The target is a glycosyltransferase.

Target sequence: MTPRFMAAMLSVIIPTNDDPAGLVRTLAALVPVAMDGFVKEVILADPAAQASTLEIAEETGARIVEGPLKAACAVARHPWILVLGSGRVLPAGWEEEAARHIANHGSKAATWGKSGLFRRPKAEDGLLLRADQDAVDALRRRPRRLG

Starting minibinder sequence: MAEFRRRFRGFSKDGFANDALREAMRERGLDDLARTFDEDNIDALSREELLDLARIIYDFWEEFRDR

Backbone model:
């Protein structure tokens, strides 16, 4: 039986901020997996609509949704979503980790966020969830830890 | 395509393909940027340098946009 992780395709949703350099860093890191077809779209959630961020986003061809994270997630066209904060670059091998998670762990969400005494994972740390799931609810349900 | 992807991962200590971006900068005549570029100092880039980087990203993503 052929594993299905090769058919897994991601919509990446990036909540933007007033950090154009961070946005470019995150987008550049996604180039190899977009060229491989593992990342099929990148959507920016841009409620502040900063002109400097928009200029850079337009140069990279990323789709912009003026609204909160939930609005950007609602227009995703692929079965799995990766939420990734502007400036965040996931560790090497993250795409294989994501593919294995999707193949083996059902609808469970996953995160690259760290937990500690005064820290809980945030969506911006890297949150992998199904497109029909809510990010806030997925975080409350203790996503599986990757990284 | 798979070899390109492995090259990005195999040469980047932080999962960021510094060498591939530097080479793309050199191909565009941006030798000063390529010489000093590192993902750790991306925050120090000027607006024009960030736009240059964005255009490089666009070239890599061209097939993605066409889907």
């Amino acid at each position: 039986m052929t594993p299905r992780f090769m058919a897994a395709m991601l919509s990446v949703i990036i909540p933007t901020n007033d950090d154009p350099a961070g946005l470019v860093r995150t987008l550049a890191a996604l180039v190899p997996v977009a060229m491989d077809g593992f990342v099929k779209e990148v959507i920016l959630a841009d409620p502040a609509a900063q002109a400097s961020t928009l200029e850079i986003a337009e140069e990279t061809g990323a789709r912009i949704v003026e609204g909160p994270l939930k609005a950007a997630c609602a227009v995703a066209r692929h079965p799995w979503i990766l939420v990734l904060g502007s400036g965040r670059v996931l560790p090497a091998g993250w795409e294989e980790e994501a593919a294995r998670h999707i193949a083996n762990h059902g609808s469970k969400a996953a995160t690259w966020g760290k937990s500690g005494l005064f820290r809980r994972p945030k969506a911006e740390d890297g949150l992998l969830l199904r497109a029909d799931q809510d990010a806030v609810d997925a975080l409350r349900r203790r996503p599986r830890r990757l990284g | 395509m798979a070899e390109f992807r492995r090259r990005f991962r195999g040469f980047s200590k932080d999962g960021f393909a510094n060498d591939a971006l530097r080479e793309a900068m050199r191909e565009r005549g941006l030798d000063d940027l390529a010489r000093t570029f590192d993902e750790d100092n991306i925050d120090a880039l000027s607006r024009e340098e960030l736009l240059d980087l964005a255009r490089i990203i666009y070239d890599f993503w061209e097939e993605f946009r066409d889907r």

All structures and binding effects described here come from computation, not from measurement.

Round 1 makes the changes R65M and R67Q in the binder's tail, where R65 only grazes target G61 and R67 has no steady partner. Predicted affinity increases greatly, and this becomes the working design. The binder shifts, with M65 settling against target A34, V39, K40, E41 and V42, and Q67 brushing target R77. Binder Y58 also gains target L27 and A62. Methionine's flexible, nonpolar chain probably suits this partly hydrophobic patch better than arginine does, although the two changes are not tested separately.

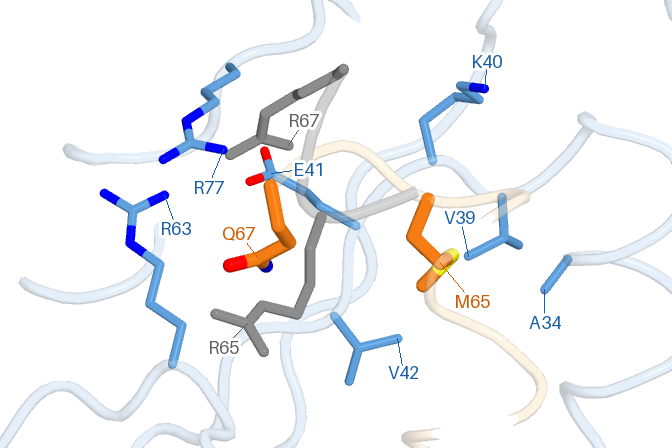
R65M and R67Q, with old side chains in gray, new ones in orange, and target residues including A34, V39, V42 and R77 in blue. Only one of the repeated predictions is pictured each time, with dashes for its possible hydrogen bonds; the text counts only contacts that most of the models share.

Round 2 tries E3L and F8V, at loop positions with no lasting target contact in the working design. Predicted affinity stays about the same, and neither is kept. The new residues also miss the target, which likely explains the indifference.

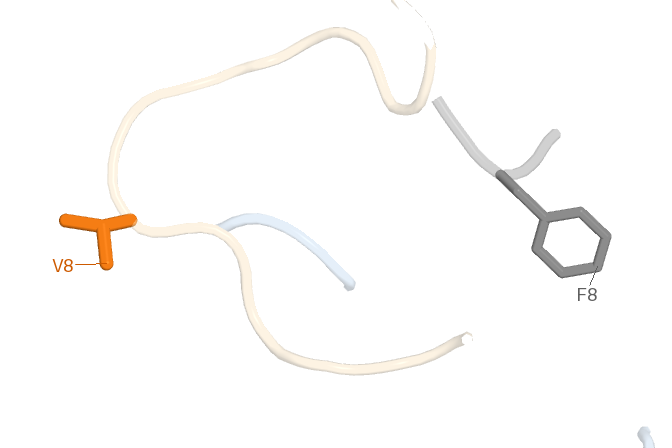
F8V, with no target residue near enough to draw.

Round 3 pairs E3S, away from the interface, with L53Y in the binder's fourth helix, where leucine rests on target V24. There is little difference in predicted affinity, so the working design stands. Y53 reaches target V24 and A28, and in the shifted pose binder K13 forms a salt bridge with target D36. Extra contacts need not add up to a gain.

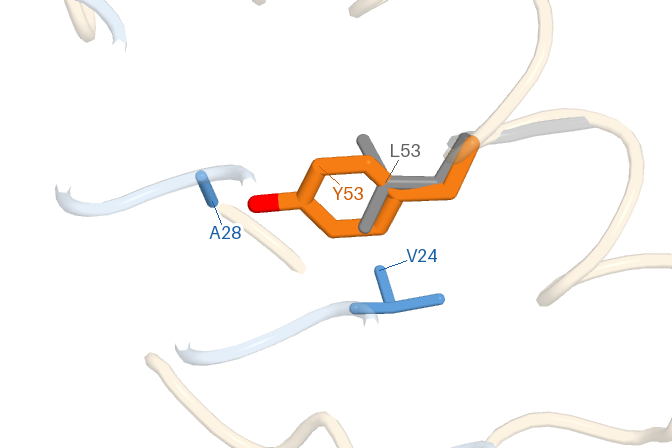
L53Y beside target V24 and A28.

Round 4 introduces E39A and D66S. Binder E39 has a backbone hydrogen bond with target R25. Binder D66 bonds backbone to backbone with target K40 and hydrogen-bonds to target H78, though it lies near the like-charged target E41. Predicted affinity decreases sharply, and the pair is dropped. A39 hardly reaches R25, S66 loses its hold, and binder F64 lets go of target A34 and K40. A loosened tail is a plausible cause, but E39A may contribute.

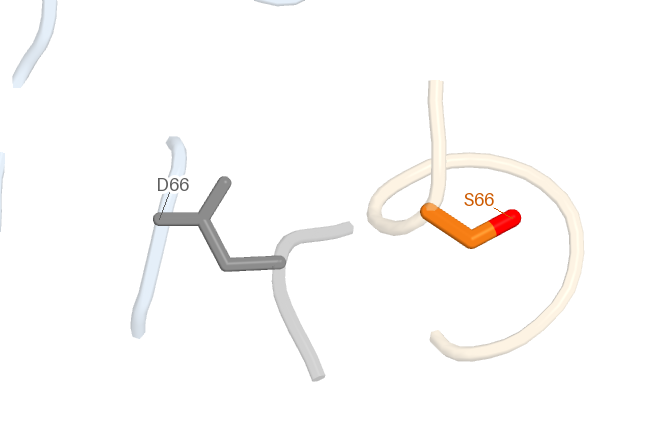
D66S, with no target residue within drawing range.

Round 5 tests F11L and F16H. Binder F11 lies against target A28 and A29, while F16 skims target M35. Predicted affinity is essentially unchanged, and the changes are set aside. Neither new residue holds a contact, suggesting that these two rings contribute little.

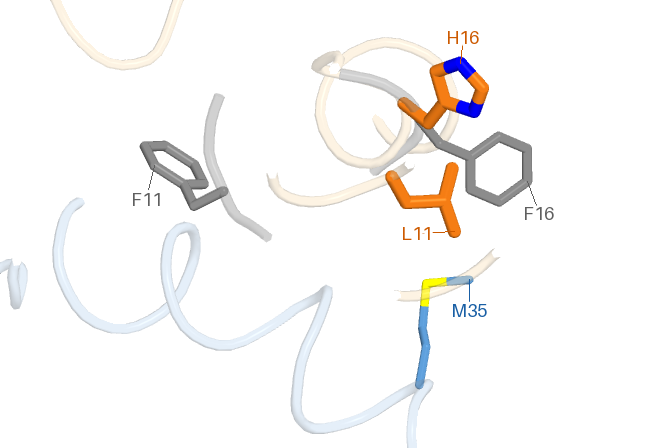
F11L and F16H, shown with target M35.

Round 6 combines F11W with D66N, replacing the ring on target A28 and A29 and the aspartate bonded to target K40 and H78. The result is a decrease in predicted affinity, so both are discarded. W11 meets target A28 and P32. N66 keeps the K40 backbone bond but trades H78 for the backbone of target G61, and binder Y58 slips off target L27 and A62. Either change could drive this rearrangement.

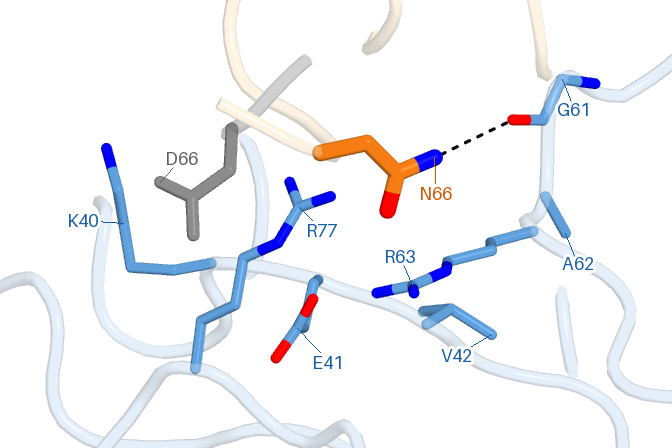
D66N among target residues including K40, E41 and G61.

In round 7, L21A and L51D replace a leucine touching target V31 and another lying along target E55, I56 and E59. Predicted affinity decreases by a wide margin, and the working design stays. The binder adopts a different pose in which neither new residue engages. Aspartate at 51 would bring negative charge toward two target glutamates, a likely penalty, though the effect of L21A cannot be separated out.

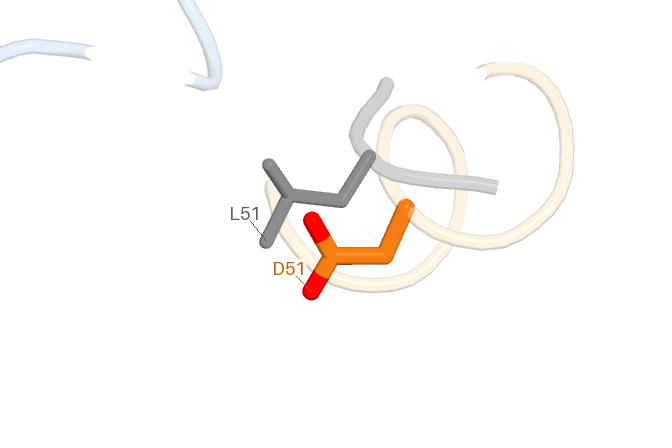
L51D, with no target residue close enough to show.

Round 8 brings F60E and W61F. Binder F60 touches target V31 and M35, and W61 sits among target L27, L30, V31, A34 and V42. Predicted affinity holds roughly level, and the pair is not adopted. F61 reaches the same hydrophobic residues as tryptophan, while E60 retains only V31. A smaller aromatic ring appears sufficient at 61, and position 60 seems tolerant.

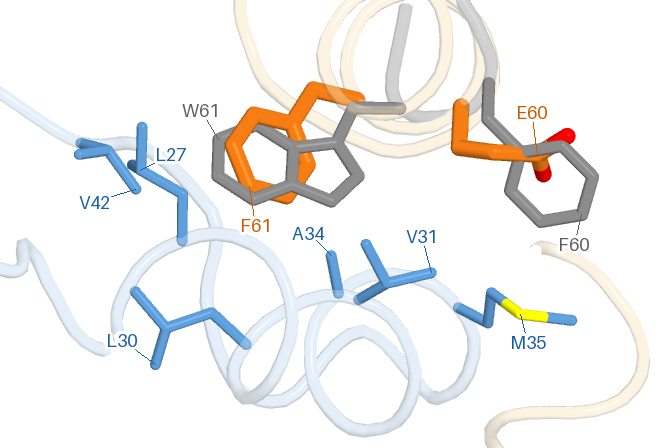
W61F and F60E with target L27, L30, V31, A34, M35 and V42.

Round 9 makes E39D and M65D, altering the residue bonded to target R25 and the methionine beside target A34, V39 and V42. A large decrease in predicted affinity follows, and neither is retained. The binder cannot be placed reliably, so there are no new contacts to interpret. Aspartate at 65 may be poorly suited to nonpolar neighbors and to nearby target E41.

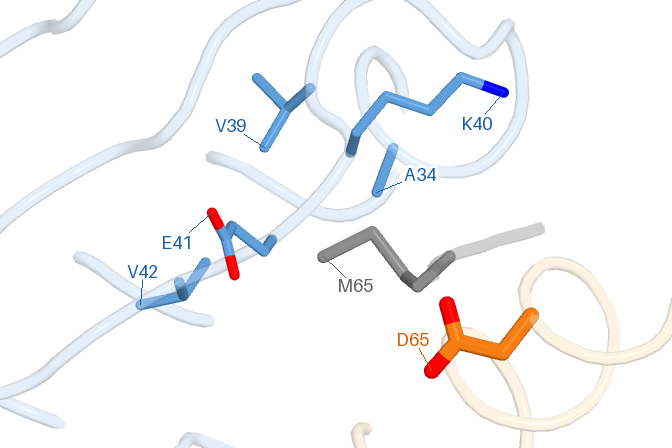
M65D with target A34, V39, K40, E41 and V42.

Round 10 tries L21E, at the leucine touching target V31, together with M65F, at the methionine on the target's V39 and V42 patch. Predicted affinity decreases steeply, and both are rejected. F65 keeps methionine's neighbors, but E21 finds no stable partner, the pose shifts, and binder D66 no longer rests against target H78. The charge at 21 or the rigid bulk at 65 could be responsible.

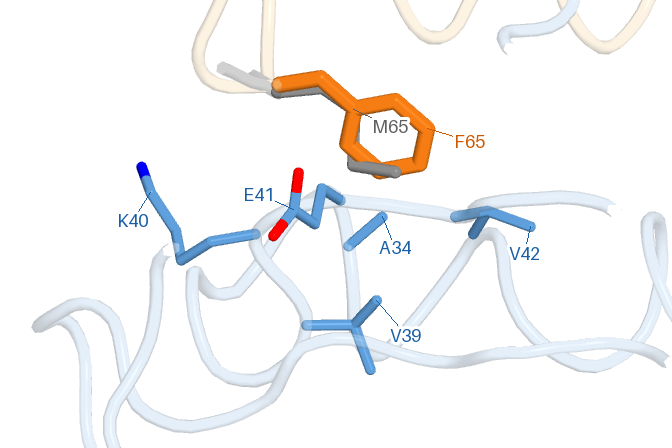
M65F against target A34, V39, K40, E41 and V42.

Round 11 applies F4I and F8L to loop residues that have no persistent target contact. Predicted affinity decreases, leaving the working design in place. The pose moves, yet neither replacement engages the target, so the contacts do not explain the loss.

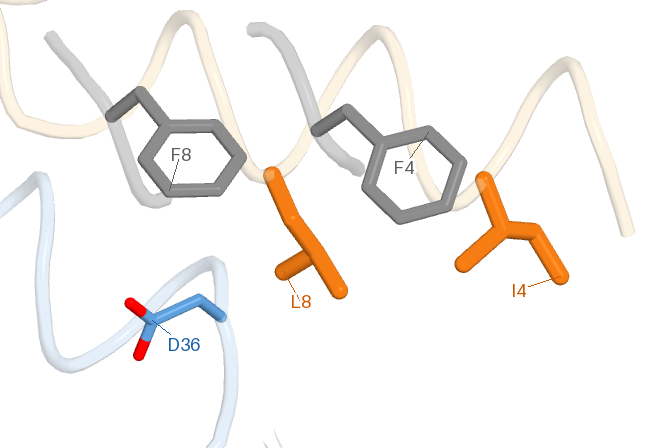
F4I and F8L, shown with target D36.

Round 12 consists of R7K and R55K. Binder R7 has no regular partner, whereas R55 forms a salt bridge with target E59. Predicted affinity barely moves, and the arginines stay. K7 remains free, and K55 leans on E59 without the bridge, which therefore looks dispensable.

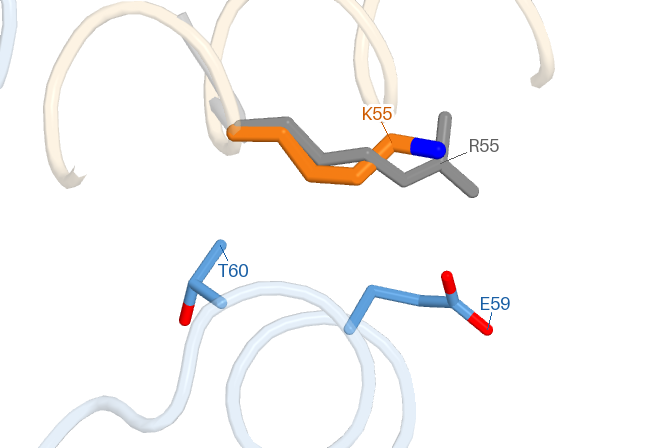
R55K near target E59 and T60.

Round 13 tests F60L and F64W. Binder F60 contacts target V31 and M35, while F64 covers target A34 and M35 and makes a backbone hydrogen bond with target K40. With predicted affinity about the same, neither is carried forward. L60 has no steady contact here, and W64 preserves the interactions of F64. Either ring seems to serve at 64.

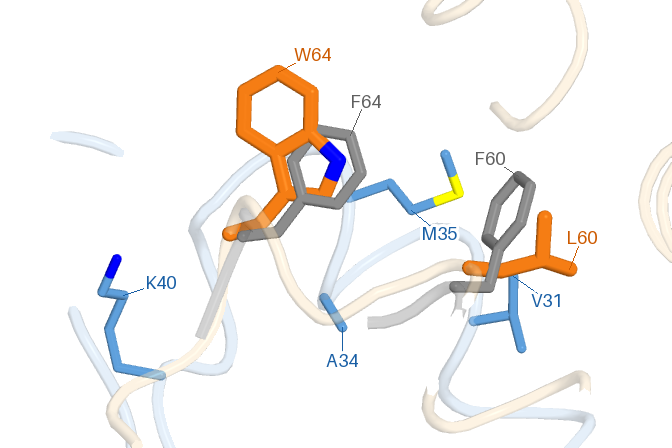
F60L and F64W with target V31, A34, M35 and K40.

Round 14 joins G10W, at a glycine just reaching target E95, to R55Y, at the arginine paired with target E59. Predicted affinity decreases greatly, and the changes are dropped. No dependable pose emerges. Since K55 gives up the salt bridge without evident cost, suspicion falls on the bulky new rings, perhaps the tryptophan replacing a flexible loop glycine.

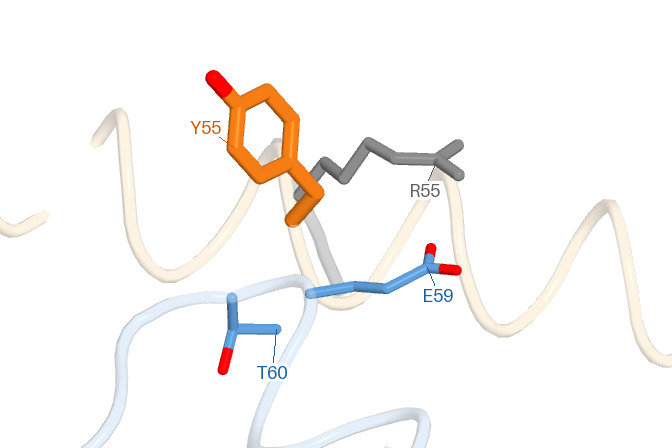
R55Y near target E59 and T60.

Round 15 makes Y58L and F64N. Binder Y58 lies against target L27, T60 and A62, and F64 engages target A34, M35 and K40. Here predicted affinity decreases, so both rings remain. L58 keeps tyrosine's partners, but N64 merely brushes M35, and the shift separates binder L51 from target E55 and binder R55 from target E59. Lost nonpolar coverage at 64 is a reasonable, though unisolated, explanation.

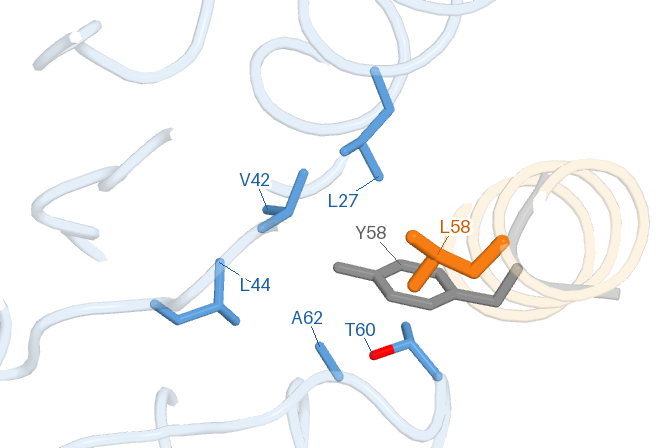
Y58L among target residues including L27, T60 and A62.

Round 16 introduces I42W and L50Q. Binder I42 touches target A21 and R25, and L50 touches target A21 and V24. The pair decreases predicted affinity and is not kept. W42 lies over target V24, R25 and A28, while Q50 meets target P20 and A21, leaving V24. This surface may prefer compact nonpolar residues to a large ring or a polar amide.

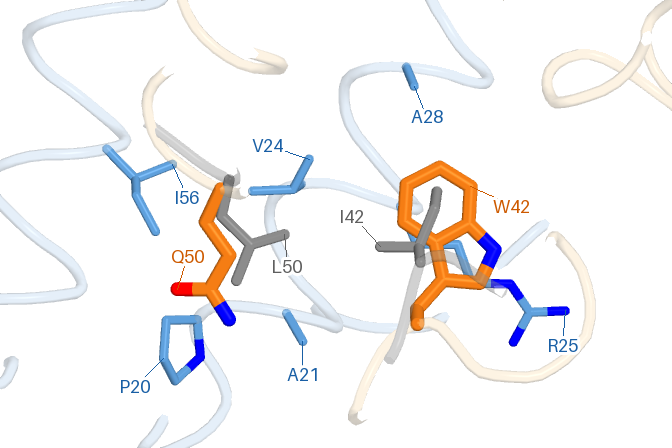
I42W and L50Q with target residues including P20, A21, V24, R25 and A28.

Round 17 combines L21Q and F60L, at binder positions that both touch target V31, with F60 also reaching target M35. Predicted affinity increases, and both changes enter the working design. L60 stays on V31, while Q21 now lies against target A29 and V89. In the shifted pose, binder A24 gains target P32 and binder M25 gains target A28, although binder M65 loses target A34. Glutamine, longer than alanine and neutral unlike glutamate, may help reseat the first helix. F60L brings no gain alongside F64W in round 13, which hints at L21Q without isolating it.

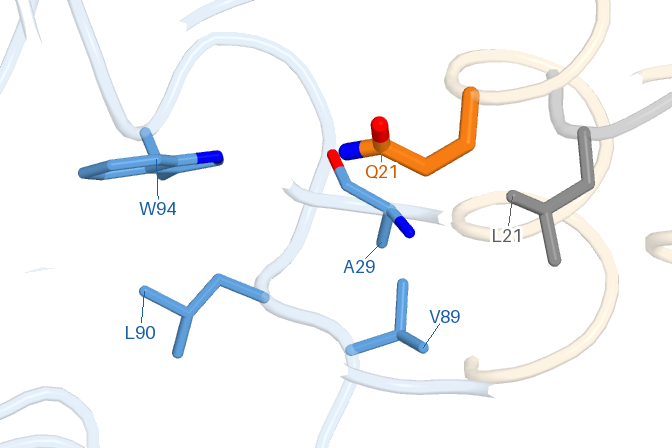
L21Q with target A29, V89, L90 and W94.

The best design overall carries L21Q, F60L, M65 in place of R65, and Q67 in place of R67. Its predicted affinity is far higher than that of the start, and its interface is modelled with confidence.

Final sequence: MAEFRRRFRGFSKDGFANDAQREAMRERGLDDLARTFDEDNIDALSREELLDLARIIYDLWEEFMDQ

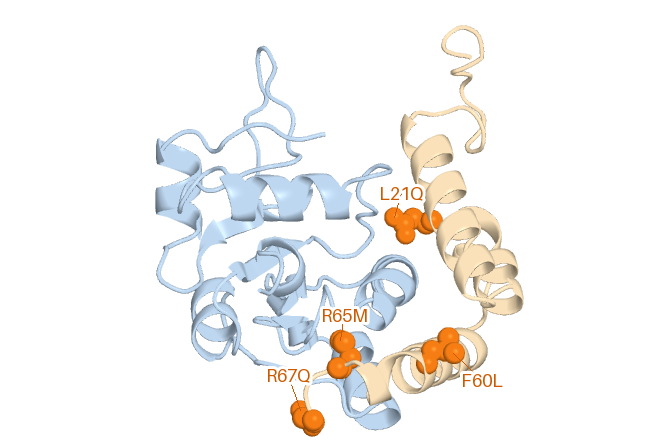
The final complex, with the target in pale blue, the binder in pale orange, and side chains that differ from the start as orange spheres.

The predictions favor a binder that covers the target's hydrophobic surface from A21 to M35. The fourth helix carries much of this interface, with aliphatic residues at binder positions 50, 51 and 57, tyrosine at 58, and aromatic rings at 61 and 64, supported by isoleucine at 42. In the tail, they favor methionine at 65 against target V39 and V42, and aspartate at 66 beside target K40 and H78. Glutamine at binder position 21 is favored in combination with leucine at 60. Binder positions 53 and 60 appear tolerant, and lysine can stand in at 55.

Judging from paired changes, the predictions argue against acidic residues at binder positions 21, 51 and 65, polar amides at 50 and 64, and large rings at 10, 42 and 55. They favor keeping the nonpolar face intact and the tail's hydrogen bonds in place.